The target is an S-adenosyl-L-methionine methyltransferase from Pseudomonadota, or possibly one domain of it.

Target sequence: MSRLDSFIRRVSAQRDCLNAAAELIRDVPGPVLEFGLGNGRTYDHLRMLFPERLIYVFERQVAAHPDCVPPDECLLLGDLRETLDTAGEVIGAPAALAHIDIGSGDPAANAELAAFLAPRLRRLMAPGGVVVSDQDLGVPEWEALRPPPSVRPGRYFMARV

Starting minibinder sequence: MPLPLSEAREINREVNRLYRAGRVSRSEFAEFYRAYERFVLKEQPPRERTALQRLARRLLARR

Predicted starting complex, target first:
């Protein structure tokens, strides 16, 4: 498998899971949370899916094209271990959707960050909201959802809050 | 007198606090928050392009 094939598979999984999540939250009010901006691809897709929802982005360092960067008021810039402390006041509502895209090449660091994020994200989410994640967050109270058939098992995780 | 974004955010925080305390119903909060979202998106649109930038993009695409 080429690096190009691997990339296409990854971004297709992201798109398909987010599209499925959009249907699942039709009747759930609240903003969308994007953990990880990268070059802004999934943020741009979220804007297309949710033109009437606020989308709050958590990112350590902005590297995306200016057209794919949220307004300052919707950007929680900094270390996640710091920005999550004030996130509830910034967001101002329970969230309907969270997209977690925090994986690095270091599985141990990924697991530590996921363990830090999970209980804090639990407190931010609206009942009936959906979490789409590149990490297994391991929240036993959430209902595990099956990703779309096009998504390889264990590649992406979906849960209902 | 125009409503500044900072005041709108403070109103949102207060209404959210009442909602979390059970003093505002889910449907009342949903109605409020949809209006809040429309207000913020109008004041801070995700993409902003000038007429000049739109025209330049069209013309430069011909290169």
């Amino acid at each position: 498998m080429s690096r190009l094939d691997s990339f296409i598979r990854r971004v297709s999984a992201q798109r398909d899971c987010l599209n499925a999540a959009a249907e699942l939250i039709r009747d759930v009010p609240g903003p969308v949370l994007e953990f990880g901006l990268g070059n802004g691809r999934t943020y741009d897709h979220l804007r297309m899916l949710f033109p009437e929802r606020l989308i709050y982005v958590f990112e350590r360092q902005v590297a995306a094209h200016p057209d794919c960067v949220p307004p300052d008021e919707c950007l929680l810039l900094g270390d996640l271990r710091e920005t999550l402390d004030t996130a509830g006041e910034v967001i101002g509502a329970p969230a309907a959707l969270a997209h977690i895209d925090i994986g690095s090449g270091d599985p141990a660091a990924n697991a530590e960050l996921a363990a830090f994020l999970a209980p804090r994200l639990r407190r931010l989410m609206a009942p009936g909201g959906v979490v789409v994640s590149d990490q297994d967050l391991g929240v036993p109270e959430w209902e595990a959802l099956r990703p779309p058939p096009s998504v390889r098992p264990g590649r992406y995780f979906m849960a209902r809050v | 007198m125009p409503l500044p974004l900072s005041e709108a955010r403070e109103i949102n925080r207060e209404v959210n606090r009442l909602y979390r305390a059970g003093r505002v119903s889910r449907s009342e909060f949903a109605e409020f928050y949809r209006a809040y979202e429309r207000f913020v998106l109008k004041e801070q649109p995700p993409r902003e392009r000038t007429a000049l930038q739109r025209l330049a993009r069209r013309l430069l695409a011909r290169r």

All structures and binding outcomes here are computed predictions, not measurements.

## Step 1: V40E

Q: Is the V40E variant predicted to gain or lose affinity for the target?

A: It loses a great deal of predicted affinity. V40, on the binder's second helix, packs against target L54, and with glutamate the model cannot place the binder reliably. A charge probably suits this hydrophobic contact poorly. The parent sequence keeps V40.

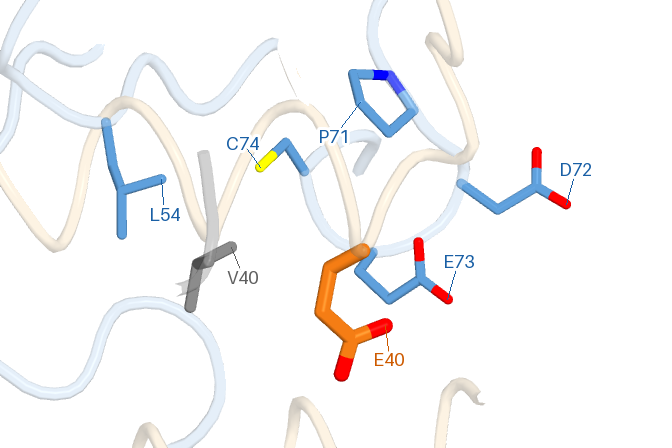
V40E laid onto the parent's pose near target L54 and E73, with the old side chain gray, the new one orange and target residues blue. These views use one predicted model apiece and draw its polar contacts as dashes; the text follows the consensus of the predictions, so the two can differ.

## Step 2: R58E

Q: Would ordering R58E be expected to give me a better binder?

A: Yes, a far better one in the model. Position 58, on the binder's third helix, has no lasting contact with the target as either residue, so contacts do not explain the gain. The charge reversal may act indirectly. R58E joins the parent sequence.

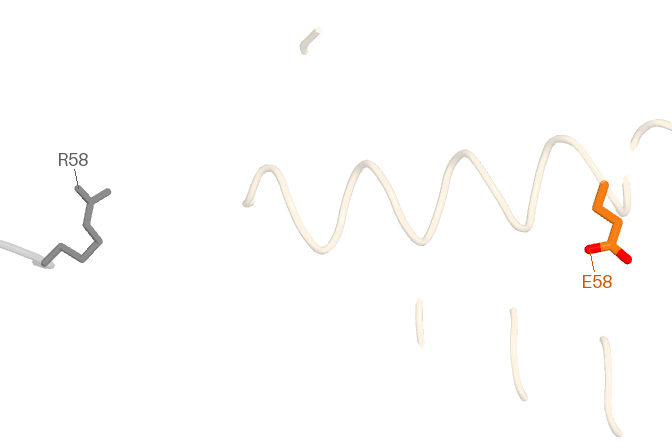
R58E, with the old binder laid onto the new pose and no target residue close enough to draw.

## Step 3: N16Q

Q: Is the N16Q variant predicted to be a stronger binder?

A: No, it is predicted to be much weaker. N16, on the binder's first helix, rests against G92 in a target loop. Glutamine keeps the amide but adds a carbon, and the pose becomes uncertain, suggesting little room for extra length. N16 stays.

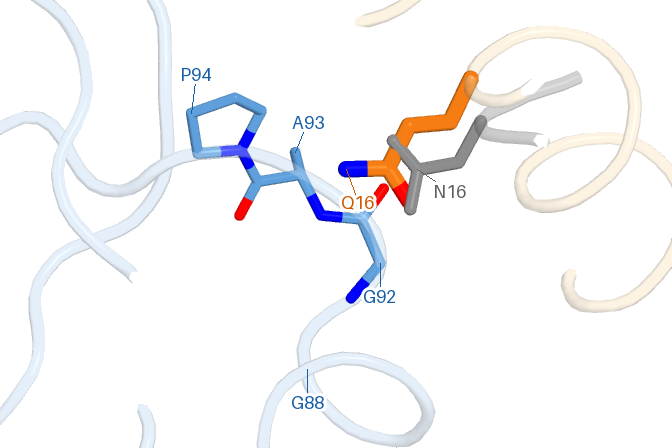
N16Q beside target G92, A93 and P94.

## Step 4: R34I

Q: Good or bad for predicted binding: R34I?

A: Very bad. R34, on the binder's second helix, only grazes target P29, yet isoleucine leaves no dependable pose. So faint a contact does not account for the loss, though a β-branched residue may suit the helix less well. R34 stays.

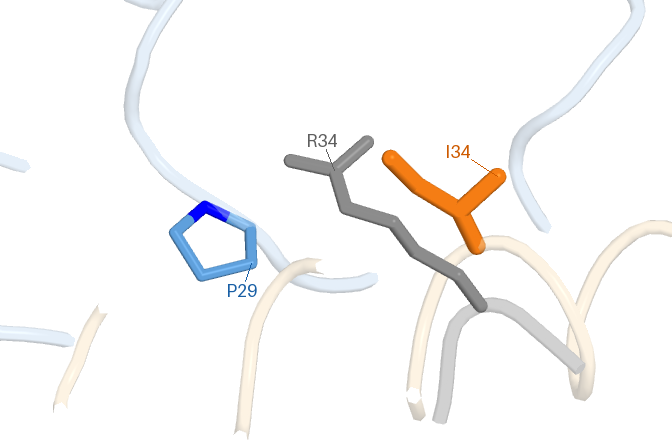
R34I near target P29.

## Step 5: A30G

Q: Does the modelled binder bind better with A30G?

A: Yes, modelled binding is better. A30, on the binder's second helix, packs against target P29, which glycine hardly reaches. Elsewhere, binder F29 gains packing on target P94, while binder N12 stops packing on target G92. Removing the methyl group may let the helices settle differently. A30G is carried forward.

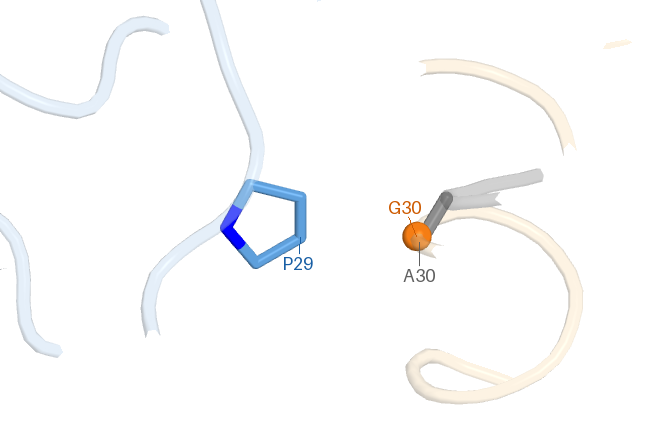
A30G beside target P29.

## Step 6: R20V

Q: Is the R20V variant expected to gain or lose affinity?

A: Its expected affinity falls sharply. R20, on the binder's first helix, brushes target A93, P94 and R123, and valine gives no well-defined complex. These light contacts explain little, but arginine's reach or helical preference may matter. R20 stays.

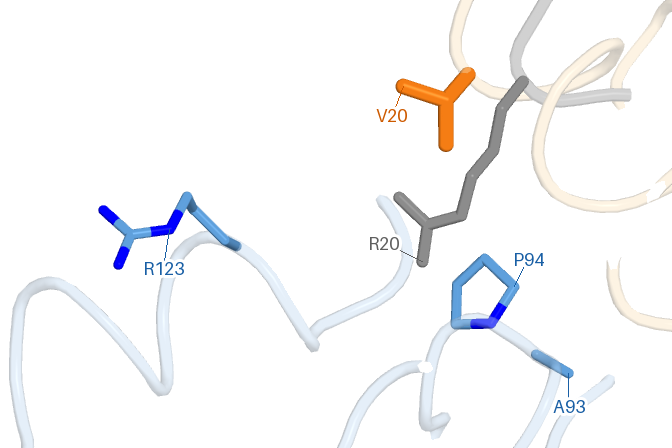
R20V near target A93, P94 and R123.

## Step 7: E37S

Q: Would ordering E37S give me a better predicted binder?

A: No, the prediction is far worse. E37, on the binder's second helix, packs against target R53 and L54 and hydrogen-bonds to the L54 backbone. Serine merely skims this stretch, probably being too short to make the bond.

Binder R26 and F29 gain packing on target P29, and binder R38 on target E52, but binder Y19 and F29 lose target P94. The parent sequence keeps E37.

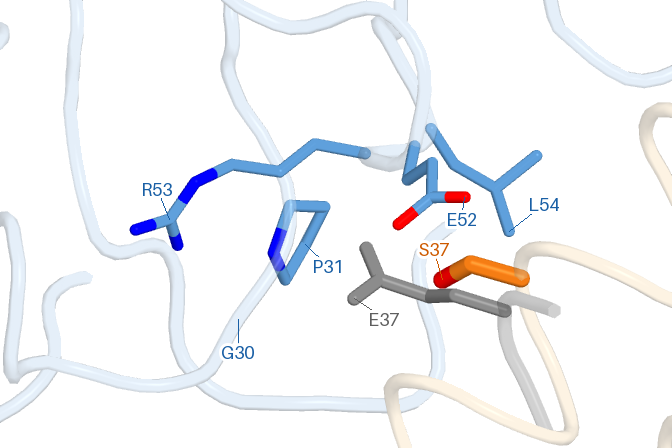
E37S beside target E52, R53 and L54.

## Step 8: N12A

Q: Is the N12A variant a stronger binder in the model?

A: No, its modelled binding is much weaker. N12, on the binder's first helix, hydrogen-bonds to the backbone of target G92. Alanine scarcely reaches that residue, and binder F29 loses its packing on target A93. Alanine seems too small to offer anything in place of the bond, and the mutation is dropped.

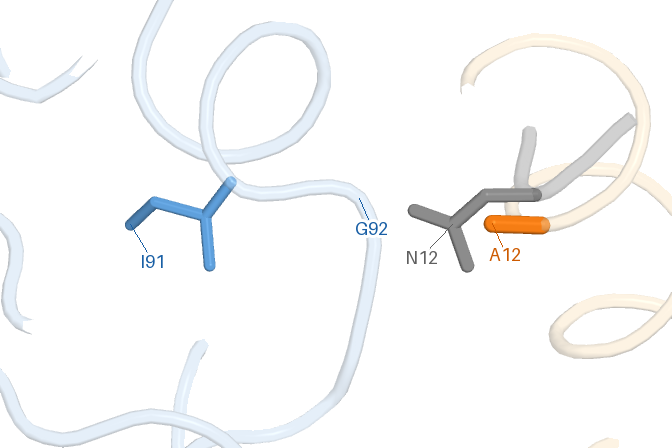
N12A beside target I91 and G92.

## Step 9: L41R

Q: Good or bad for computed binding: L41R?

A: Bad, by a wide margin. L41, on the binder's second helix, lies against target E52, R53 and L54. Arginine could in principle pair with that glutamate, but no reliable pose emerges. Leucine's compact hydrophobic shape is probably what fits here, and L41 stays.

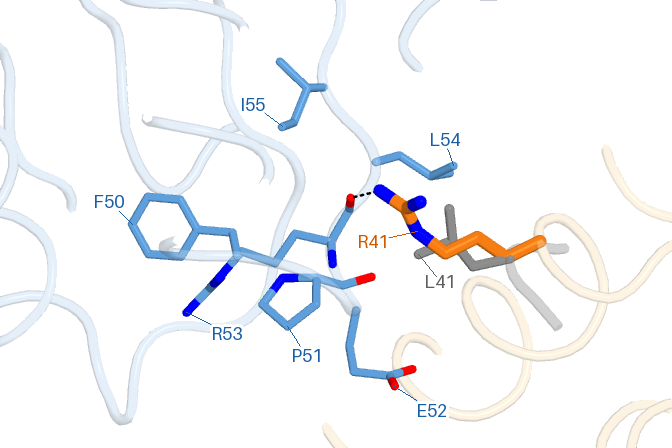
L41R beside target P51, E52, R53 and L54.

## Step 10: Y33S

Q: Is the binder predicted to bind better with Y33S?

A: No, predicted binding is far worse. Y33, on the binder's second helix, packs against target G30, P31 and A93, bridging two loops. With serine the model finds no convincing placement, presumably because a small hydroxyl side chain cannot replace the ring's broad surface. Y33 stays.

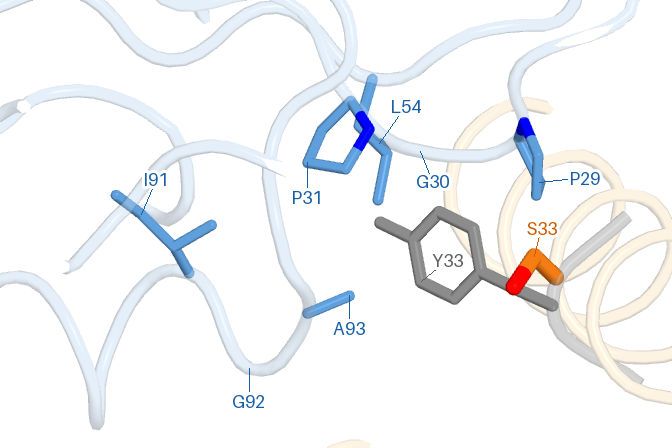
Y33S among target G30, P31, I91 and A93.

## Step 11: L41M

Q: Does the L41M variant gain or lose computed affinity?

A: It loses computed affinity heavily. Binder L41 packs against target E52, R53 and L54, whereas methionine leaves the pose unresolved. Methionine is also hydrophobic, so this result, like that for arginine, points to a need for leucine's branched shape. The parent sequence is unchanged.

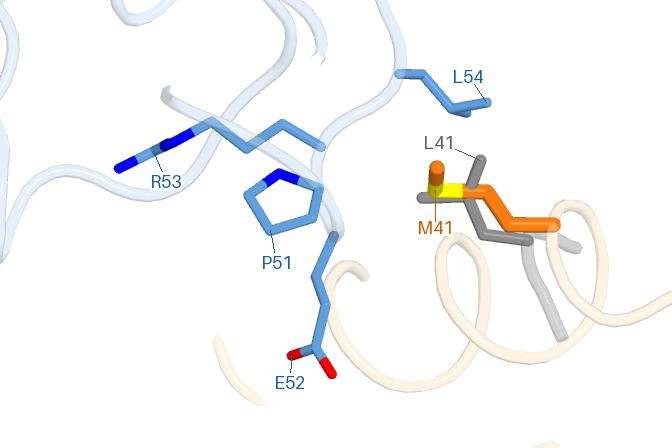
L41M beside target E52, R53 and L54.

## Step 12: N12V

Q: Would ordering N12V be expected to improve on the binder I have now?

A: Yes, it is predicted to be a better binder. Binder position 12 trades its hydrogen bond to the target G92 backbone for packing against that residue. Binder N16 now bonds to that backbone and packs on target P94, and binder R9 bonds to the target E73 backbone. Binder F29 loses target A93, and binder R38 loses a salt bridge with target E52.

Valine apparently has enough bulk to cover the glycine, which alanine lacks, while a neighbour supplies the hydrogen bond. N12V enters the parent sequence.

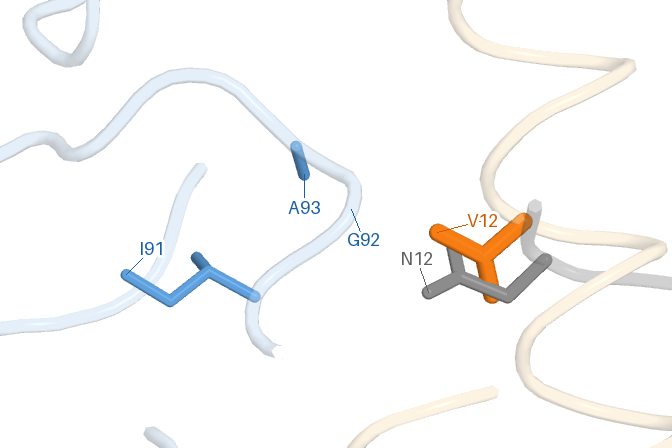
N12V beside target I91, G92 and A93.

## Step 13: N16Y

Q: Is the N16Y variant expected to be a stronger binder?

A: No, it is expected to be much weaker. Tyrosine keeps binder N16's packing on target P94 but loses the hydrogen bond to the target G92 backbone. Binder F29 regains target A93, while binder R26 loses its bond to the target D27 backbone. Like glutamine, tyrosine seems too long for this spot. N16 stays.

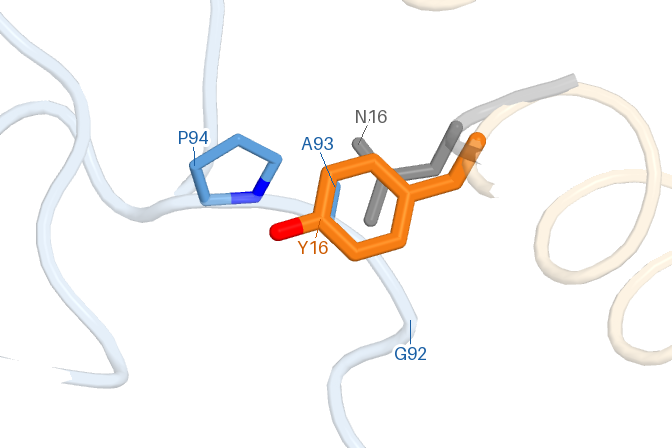
N16Y beside target G92, A93 and P94.

## Step 14: E43G

Q: Good or bad for modelled binding: E43G?

A: Good. Position 43 lies in the loop after the binder's second helix, and neither residue makes persistent contact with the target. The interface offers no explanation, although glycine may ease the turn. E43G is carried forward.

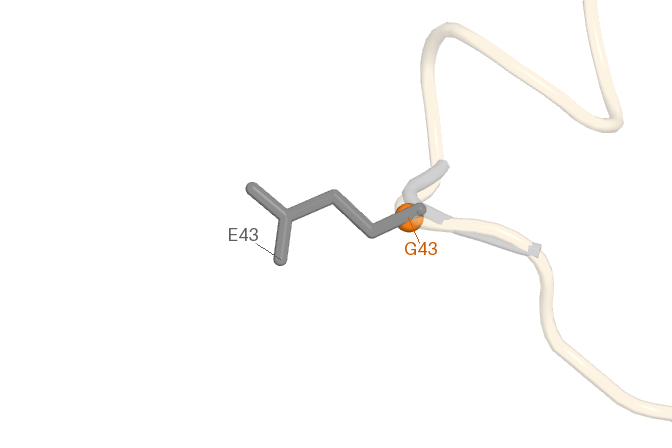
E43G, with no target residue close enough to draw.

## Step 15: N16M

Q: Does the binder bind better with N16M, according to the model?

A: No, modelled binding is far worse. Binder N16 packs against target G92 and P94 and hydrogen-bonds to the G92 backbone. Methionine cannot donate that bond, and the complex becomes poorly defined. Together with glutamine and tyrosine, it suggests that the site needs a short polar side chain. N16 stays.

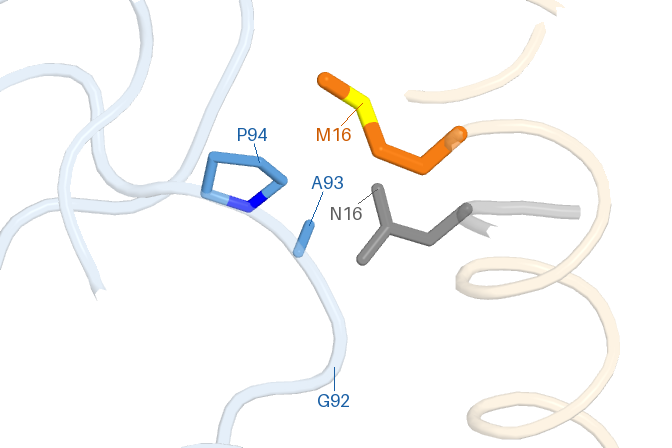
N16M beside target G92, A93 and P94.

## Step 16: R26Q

Q: Is the R26Q variant predicted to gain or lose affinity?

A: Neither; predicted affinity is about the same. R26, on the binder's second helix, hydrogen-bonds to the target D27 backbone and packs against target V28 and P29. Glutamine keeps only the P29 contact, so the others appear dispensable. With no clear gain, the parent sequence keeps R26.

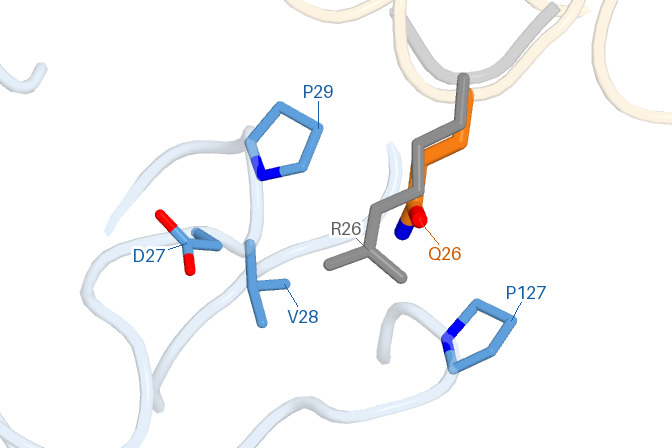
R26Q beside target D27, V28 and P29.

## Step 17: L41Y

Q: Would ordering L41Y give me a better binder, going by the prediction?

A: No, a far worse predicted binder. Tyrosine gives up binder L41's packing on target E52, R53 and L54 and only grazes target P51. The ring probably cannot sit where leucine does, again suggesting a requirement for shape. L41 stays.

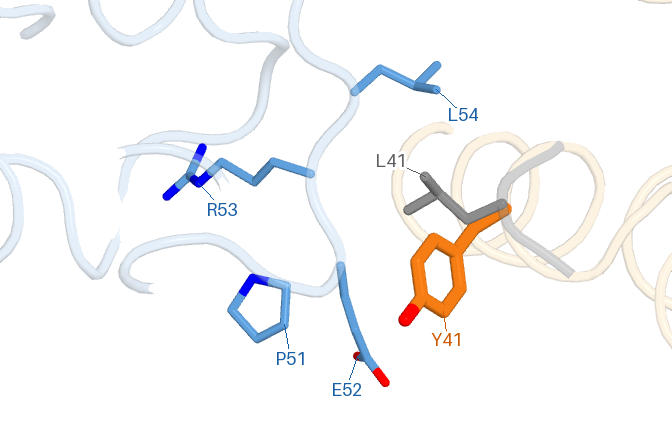
L41Y near target P51, E52, R53 and L54.

## Step 18: Y19A

Q: Is the Y19A variant modelled as a stronger binder?

A: No, it is modelled to bind about as well. Y19, on the binder's first helix, lightly touches target P94, and alanine makes no regular contact. Binder R34 gains packing on target P29, while binder V12 loses target G92, and binder R9 and R26 lose their bonds to the target backbone. The ring appears to contribute little, but the parent sequence keeps Y19.

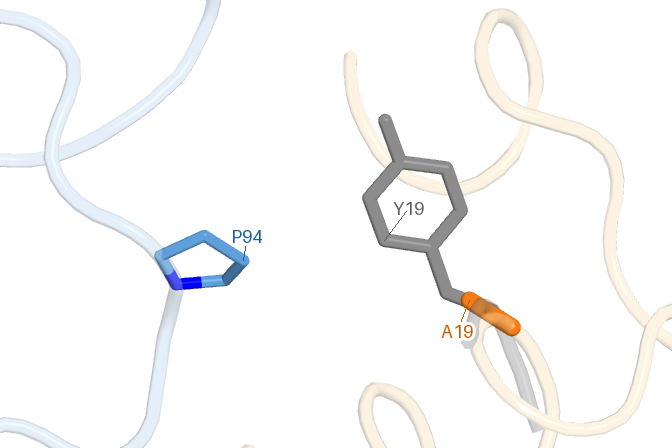
Y19A near target P94.

## The final design

The best design is N12V/A30G/E43G/R58E. It is predicted to bind far better than the starting design, with a confidently modelled interface.

Final sequence: MPLPLSEAREIVREVNRLYRAGRVSRSEFGEFYRAYERFVLKGQPPRERTALQRLARELLARR

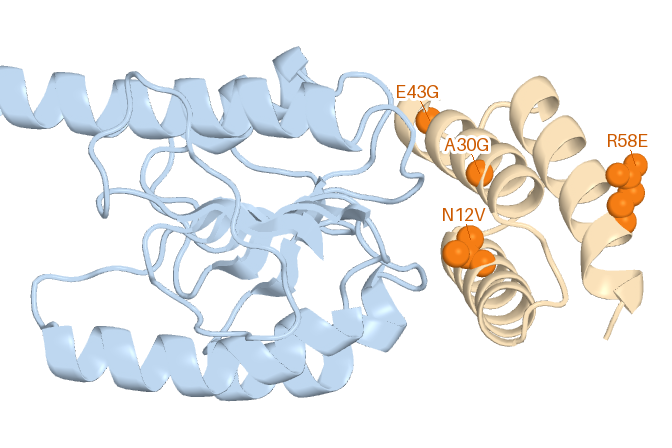
The whole final complex, with the target pale blue, the binder pale orange and the side chains that differ from the start as orange spheres.

## What this target wants

The predictions favor a binder that lays two helices across the target's loops, combining close packing with hydrogen bonds to exposed backbone. On the first helix, they favor valine at 12 and a short amide at 16, both against target G92. Binder L5 and R9 meet target E73, and binder R13 meets target E89, though these positions are untested.

On the second helix, they favor an aromatic ring at 33 to span target G30, P31 and A93, beside binder F29 on target A93 and P94. Around target L54, they favor glutamate at 37 to reach the backbone, valine at 40 and specifically leucine at 41, with the untested binder Y36 also packing there.

Glycine is favored at binder positions 30 and 43 and glutamate at 58, the latter two for reasons the contacts do not reveal. Positions 19 and 26 tolerate the smaller residues tried. The predictions argue against alanine at 12, longer side chains at 16, serine at 33 or 37, a negative charge at 40, and arginine, methionine or tyrosine at 41. They also disfavor β-branched replacements for binder R20 and R34, so a light contact does not mean a position is free to change.